# Antibody Fv variants against a Lachnospiraceae HPr protein

The target was an HPr family phosphocarrier protein from Lachnospiraceae, possibly a single domain of it. Its site combined a largely nonpolar helical surface with a more polar strand and loop.

Target: MVSQKISKTREDGIGEVIPQIVQTACAFKSVITFEVNDKHVNAKSIMGVMALASQNAPQLQVTADGEDEAEAVHAIVELIS

Starting Fv: VH: QVQLVESGGGVVQPGRSLRLSCAASGFTLELSVWHWIRQSPGKGLEWVAIIVDYGNFQYYADSVKGRFTISRDNSKNTLYLQMNSLRAEDTAVYYCAKDFLTKDSGDEIKVVWGQGTTVTVSS VL: DIQMTQSPSTLSTSVGDRVTITCRASQSLDDFLAWYQQKPGKAPKLLIYKASNLQSGVPSRFSGSGSGTEFTLTISSLQPDDFATYYCQQYELPNTFGQGTKLEIK

Folding the sequences together gives this model.
């Protein structure tokens, strides 16, 4: 299991990259979760990522658990930082 | 209040094509996602395809991939499903649905479904 | 794909009874599960999102619980309007639904 905190998300928010987040997450076998304000979101869920985008949170945590967890976290962090 | 109305269903022979439409009325400027979902006596509710309001993202169930195409016409606020190479197992009531978050909080999920349009694929 | 299994398939019950419907997932969902109600000839109606959050306008006698692989929809005191078929849905792409639980008058 790999986690990384992101202290500054994209300046334009993650709303502009919702499709890319879900598409990127679905390419990995790991379970990928965002955490914001003690709420968690499945990165492979359109509904979940839409809920994340609505938070407009400046900070969030990405966690991946699976055989490709490190690659998954890296890809997601690159997309939303 | 958002309302969805499907059309374009009918009776067709296997191997033929149909195009379904879903007209939306009542608008918000919020993030939303469009779906096609079908329901049959044999399989119950089965998700078919998804398209996001913006970006070039579409995703399909394996059972329809390569045969069905989801698309939108933003100027007409209309969702489409192009169904090619139809099979008997595609027989179902087809619903369009729209998921979006409310403006006020962004926490509450709204889902609106159409009334459905019936597709029958038989010889 | 994540398979969703509902139980029971049919439940005969009476007005005023407490009703419990269970949904099991083949993989962990965390809390990313919805419950729908469907009446004959109508589209499904969202009742519960994220396992336990009651949709606006849904009576408080409905509640949801569970996480991971096992989820429960509860109707605390059944009303005549509640006789319908209930479905669970998981949110990960590709989305999948349970096969449904038909709630009938005894």

Residues are numbered sequentially along each chain, with antibody positions marked heavy or light. Every structure and binding effect here was computed, not measured.

At the start, the heavy chain covered target P19, I46, M47 and M50, while the light chain ran along target H40 to I46. This Fv was the first working design.

## 1. Heavy V33F, heavy D99V, light E92P

This variant probably bound far less strongly. No reliable pose emerged. Heavy V33 had rested against target I46 and M50, heavy D99 against target M47, and light E92 had hydrogen-bonded to target N42. Crowding by phenylalanine or loss of that bond to proline could have contributed, but the effects were inseparable.

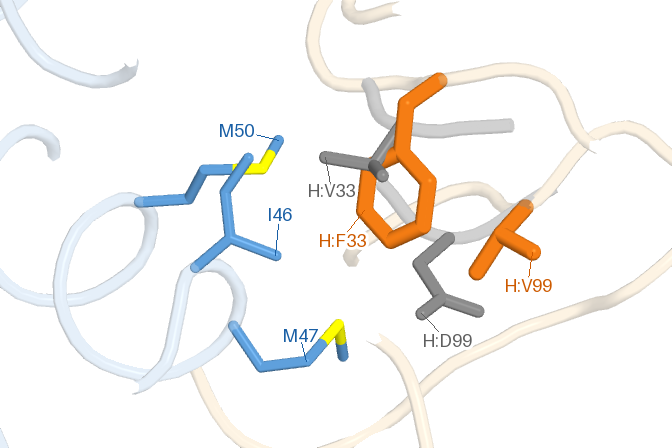
Heavy V33F and D99V by target I46, M47 and M50, with old side chains gray, new ones orange and target residues blue. The close-ups each come from a single predicted structure, whose polar contacts are dashed; the text counts only contacts that most of the models share.

## 2. Heavy Y54N, heavy L101Y, light K50R

Predicted binding deteriorated, and the complex could not be placed reliably. Heavy Y54 had hydrogen-bonded to the target G15 backbone, heavy L101 had covered target M50 and A51, and light K50 had grazed target H40. Removing one ring and adding another may have spoiled the fit against the helices.

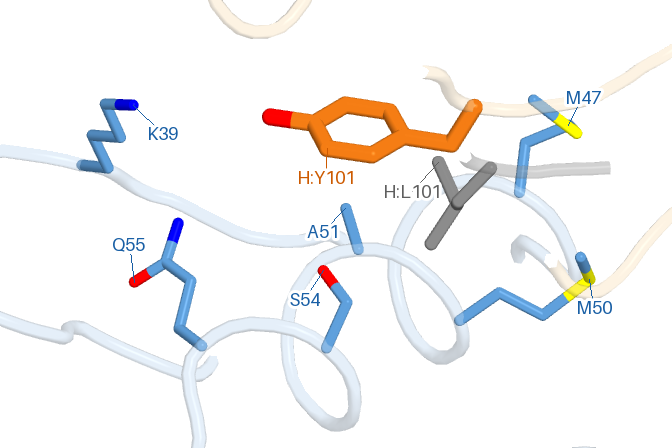
Heavy L101Y with target M47, M50, A51 and S54.

## 3. Heavy D99I

Binding was computed to be essentially unaltered. Isoleucine lay against target M47, as aspartate had in CDR-H3. Light F32 gained contact with target M47 and G48, while heavy Y54 lost target G15. A nonpolar partner for methionine brought no net advantage, and the starting Fv stayed the working design.

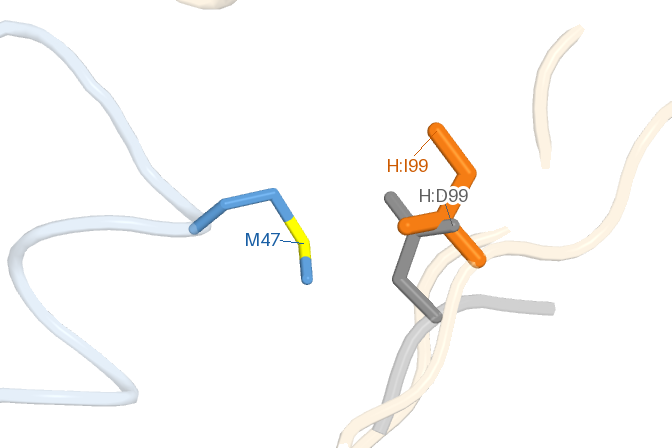
Heavy D99I beside target M47.

## 4. Light D31L, F32Y and L93V

These replacements likely made a much looser binder, with no dependable pose. In CDR-L1, D31 had only brushed target H40, while F32 had touched target V41 and N42. Light L93 had met target I46 and formed a backbone bond with target K44. An added hydroxyl or a shorter, branched side chain might have disturbed this edge of the site.

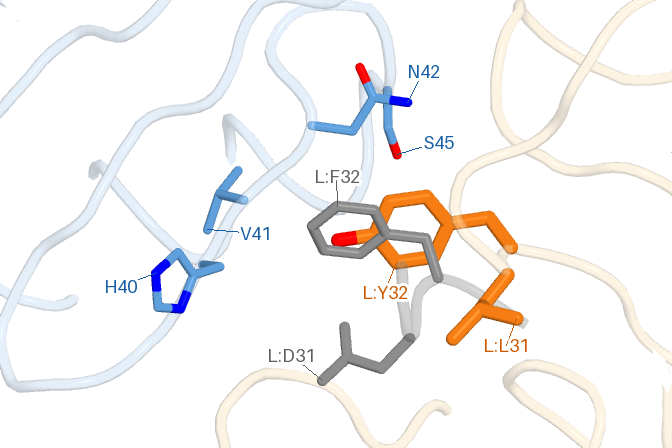
Light F32Y and D31L near target H40, V41, N42 and S45.

## 5. Heavy L31K, Y54H and L101T

This variant probably bound much less strongly, and its placement was uncertain. Heavy L31 had skimmed target I18 and M50, Y54 had met target G15, and L101 had covered target M50 and A51. All three became more polar, which plausibly suited the nonpolar helices poorly.

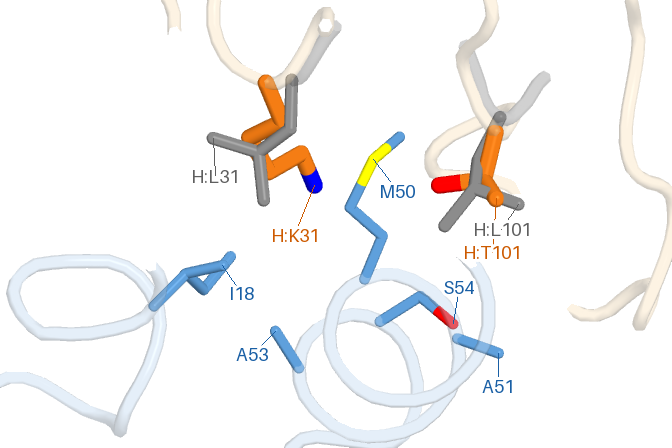
Heavy L101T and L31K laid onto the earlier pose, near target I18, M50 and A51.

## 6. Light K50R

Binding probably persisted unchanged. Lysine in CDR-L2 had scarcely reached target H40, whereas arginine hydrogen-bonded to its backbone. Heavy Y54 and F57 meanwhile lost packing with target G15 and I46, respectively. The replacement was not kept, but its neutrality pointed to the heavy replacements as the likelier problem in variant 2.

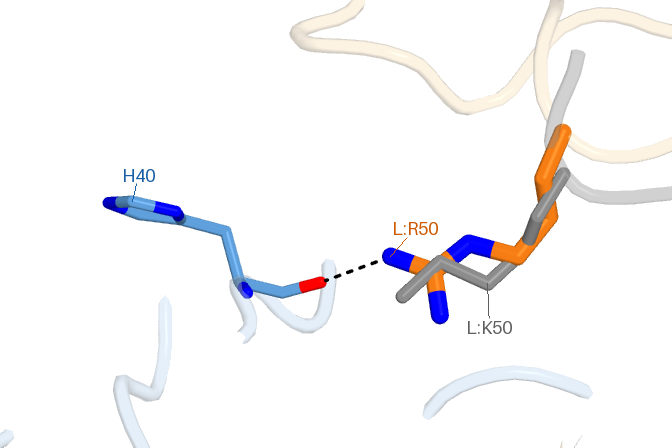
Light K50R beside target H40.

## 7. Heavy L31G, heavy G106S, light F32K

The computed outcome was far weaker binding, without a trustworthy pose. Heavy L31 had been peripheral, the heavy G106 backbone had bonded to target S54, and light F32 had lain against target V41 and N42. Altered loop flexibility or a lysine charge at the interface were possible causes, neither tested alone.

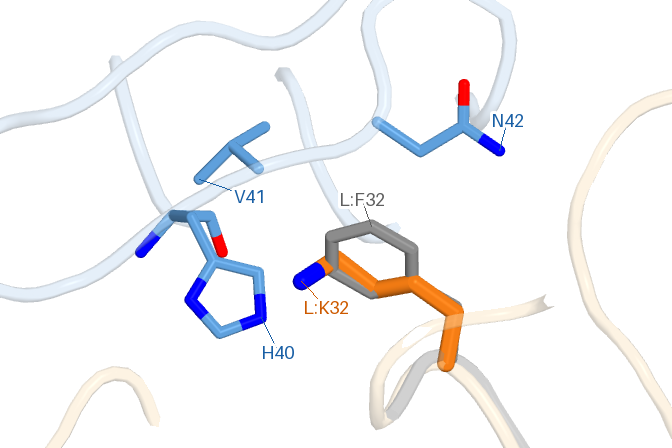
Light F32K laid onto the earlier pose, by target H40, V41 and N42.

## 8. Light Y91D

Y91D likely made the Fv a tighter binder. Tyrosine in CDR-L3 had only grazed target K44 and S45, whereas aspartate hydrogen-bonded to S45. A carboxylate appeared to suit this polar loop better than a bulky ring. Light F32 also reached target T33, although heavy L101 left target M50 and light L93 lost its backbone bond to target K44. This became the working design.

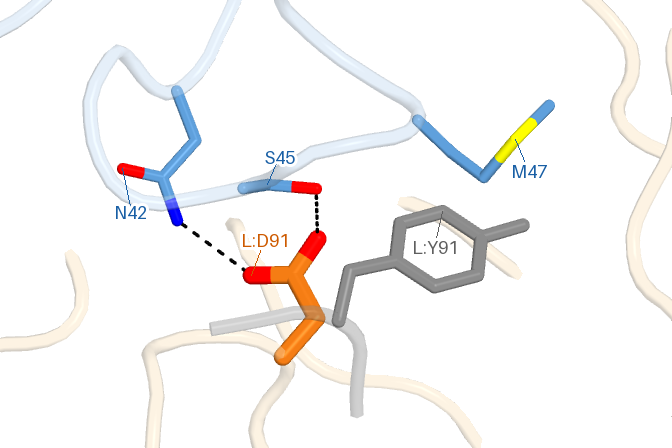
Light Y91D with target N42, S45 and M47.

## 9. Heavy V52A, heavy I109V, light D91A

This variant probably bound less strongly. Each side chain shrank: heavy A52 kept only a faint touch on target I46, heavy V109 lost target M47, and light A91 could not hydrogen-bond to target S45. The returning backbone bond between light L93 and target K44 apparently did not compensate. No single loss could be blamed, and light D91 stayed.

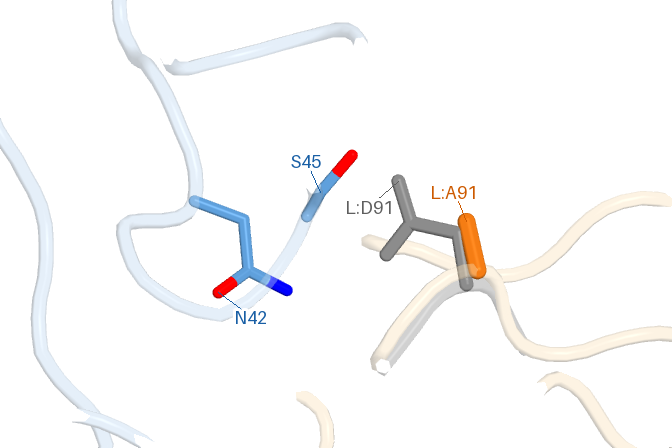
Light D91A near target N42 and S45.

## 10. Heavy S32R, L101I and I109L

Predicted binding held about level. Heavy I101 still covered target M47 and A51, and heavy L109 still met target M47, suggesting that these CDR-H3 positions accepted similarly sized aliphatic side chains. Heavy R32 stayed marginal near target M50, and heavy D107 gained a bond to target Q55. None was carried forward.

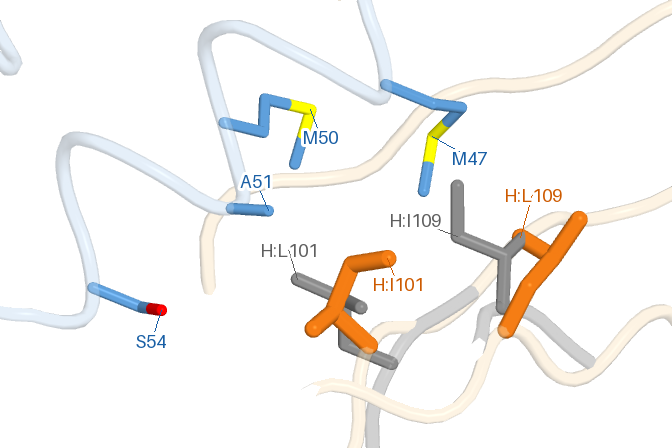
Heavy L101I and I109L against target M47, M50, A51 and S54.

## 11. Light L29V

Computed binding was about the same. Neither leucine nor valine at this CDR-L1 position touched the target consistently. Neighboring light D30 gained contact with target V31, and light L93 regained its backbone bond to target K44, without evident benefit. Leucine was retained.

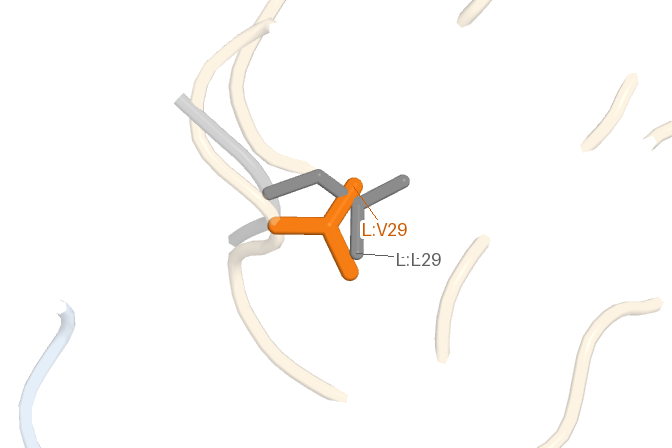
Light L29V, with no target residue close enough to draw.

## 12. Heavy D99S

D99S likely made the Fv neither tighter nor looser, and was not kept. Serine touched target M47 as aspartate had, and the light L93 backbone bond to target K44 reappeared. Together with D99I, this suggested that the contact depended little on charge or polarity.

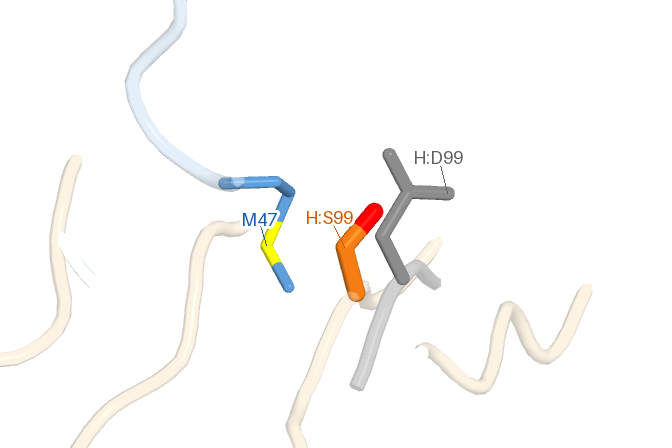
Heavy D99S beside target M47.

## 13. Heavy L31R

The L31R variant probably bound about as strongly. Arginine in CDR-H1 leaned on target M50, as leucine did in the working design. Its long aliphatic stem could plausibly substitute for leucine while leaving the charge exposed. The working design did not change.

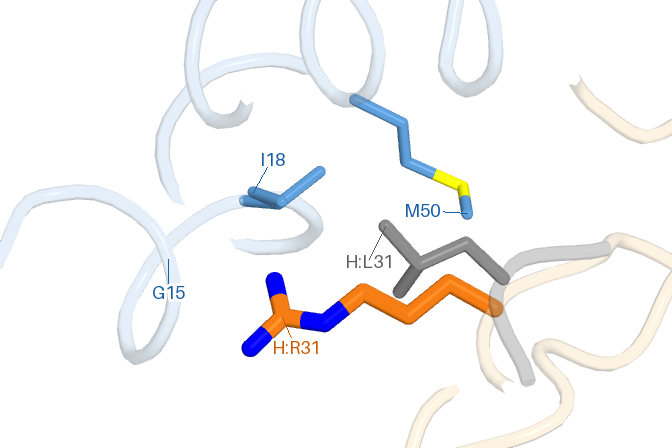
Heavy L31R near target G15, I18 and M50.

## 14. Light D91E

Binding probably remained much the same. Glutamate preserved the hydrogen bond to target S45 and added packing against target N42 and S45. Either carboxylate therefore seemed to satisfy the loop, with extra length offering no clear gain. Aspartate stayed.

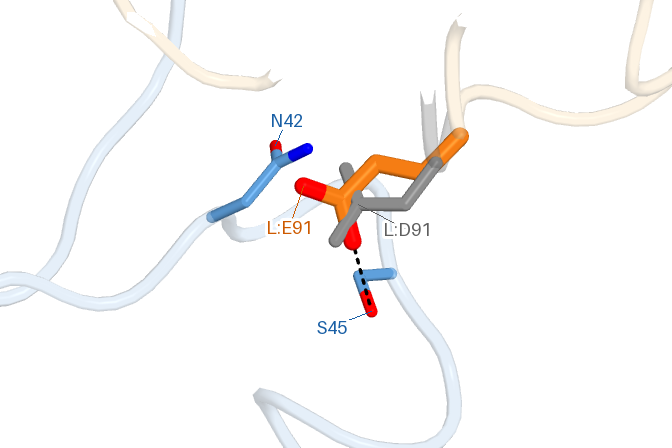
Light D91E with target N42 and S45.

## 15. Heavy L31R, heavy Y54F, light D30I

Tighter binding was computed for this combination. The pose shifted. Heavy R31 traded target M50 for a hydrogen bond to the target G15 backbone. Heavy position 54, now without its hydroxyl, moved from target G15 and E16 onto nonpolar I18, P19 and M50. Light I30 gave up aspartate's bond to target H40 and spread across target V31, T33 and H40 to N42.

Better nonpolar coverage on both sides was a plausible explanation. L31R alone had been neutral, but the individual contributions here remained unresolved. All three entered the working design.

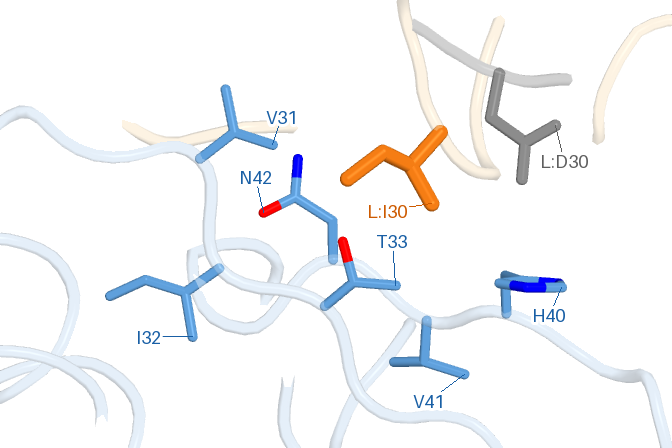
Light D30I, with the old binder laid onto the new pose, by target V31, T33, H40 and N42.

## 16. Light F32S

F32S likely made a tighter binder. Phenylalanine had come to rest against target M47 and G48, whereas serine hydrogen-bonded to target N42. The light L29 backbone also bonded to N42, and light L93 reached target V22, although heavy I50 and V52 lost target I46.

A small polar side chain may have let CDR-L1 settle against the strand. The larger tyrosine and lysine had appeared only in earlier combinations, so were not direct comparisons. F32S joined the working design.

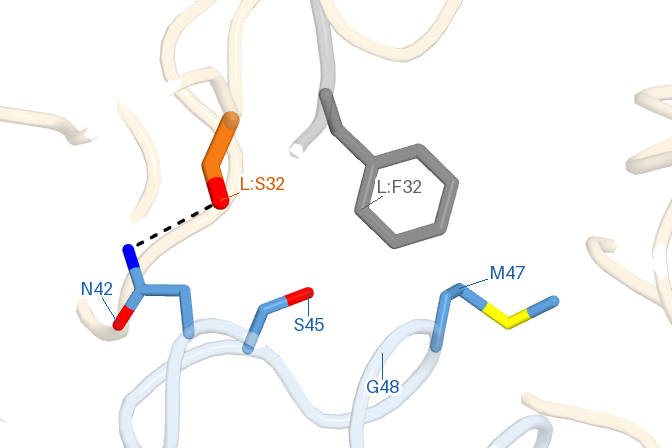
Light F32S with target N42, S45, M47 and G48.

## 17. Heavy L29S, heavy D99S, light N95Y

This variant probably bound about as strongly. Heavy position 29 remained away from the target, heavy S99 kept contact with target M47, and light Y95 only brushed target I46. Heavy R31 gained target I18, while light L93 lost target V22 and its bond to K44. These replacements were not kept.

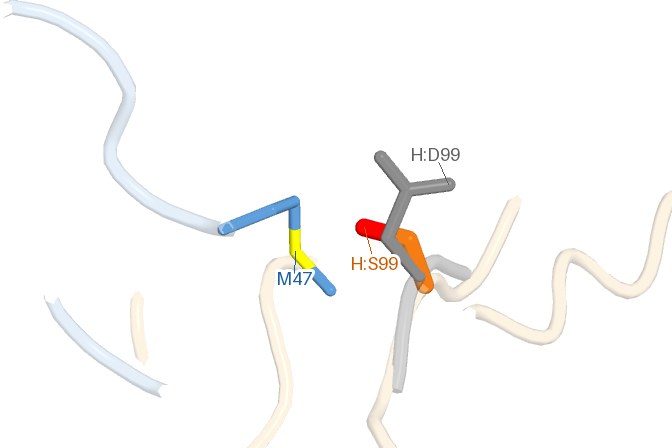
Heavy D99S beside target M47.

## What the predictions favor

Variant 16 was the best design overall, with a confidently modelled interface and far stronger predicted binding than the start. It carried heavy L31R and Y54F with light D30I, F32S and Y91D.

Final Fv: VH: QVQLVESGGGVVQPGRSLRLSCAASGFTLERSVWHWIRQSPGKGLEWVAIIVDFGNFQYYADSVKGRFTISRDNSKNTLYLQMNSLRAEDTAVYYCAKDFLTKDSGDEIKVVWGQGTTVTVSS VL: DIQMTQSPSTLSTSVGDRVTITCRASQSLIDSLAWYQQKPGKAPKLLIYKASNLQSGVPSRFSGSGSGTEFTLTISSLQPDDFATYYCQQDELPNTFGQGTKLEIK

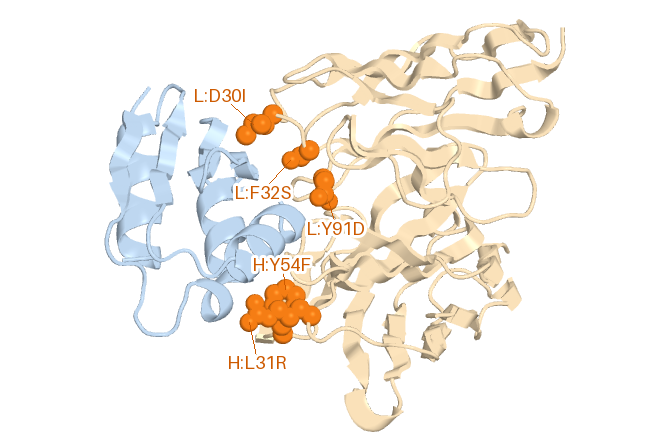
The final complex, with the target pale blue, the binder pale orange and side chains differing from the start as orange spheres.

On the helices, the predictions favored nonpolar cover: aromatic heavy F54 and F57 around target P19, and aliphatic heavy V33, L101 and I109 around target M47, with F54 and L101 sharing M50. Light L93 covered target V22 and I46, and light I30 extended this packing to V31 on the strand.

Around target N42 to S45, they favored hydrogen-bonding partners. The clearest evidence, from single replacements, supported a carboxylate at light 91 for target S45 and a small serine at light 32 for target N42, which light E92 also engaged. Heavy 99 tolerated varied chemistry.

The changes to avoid were inferred only from combinations: more polar side chains at heavy 54 and 101, trimming heavy 52 and 109 while removing the light 91 carboxylate, and bulk at heavy 33 alongside proline at light 92.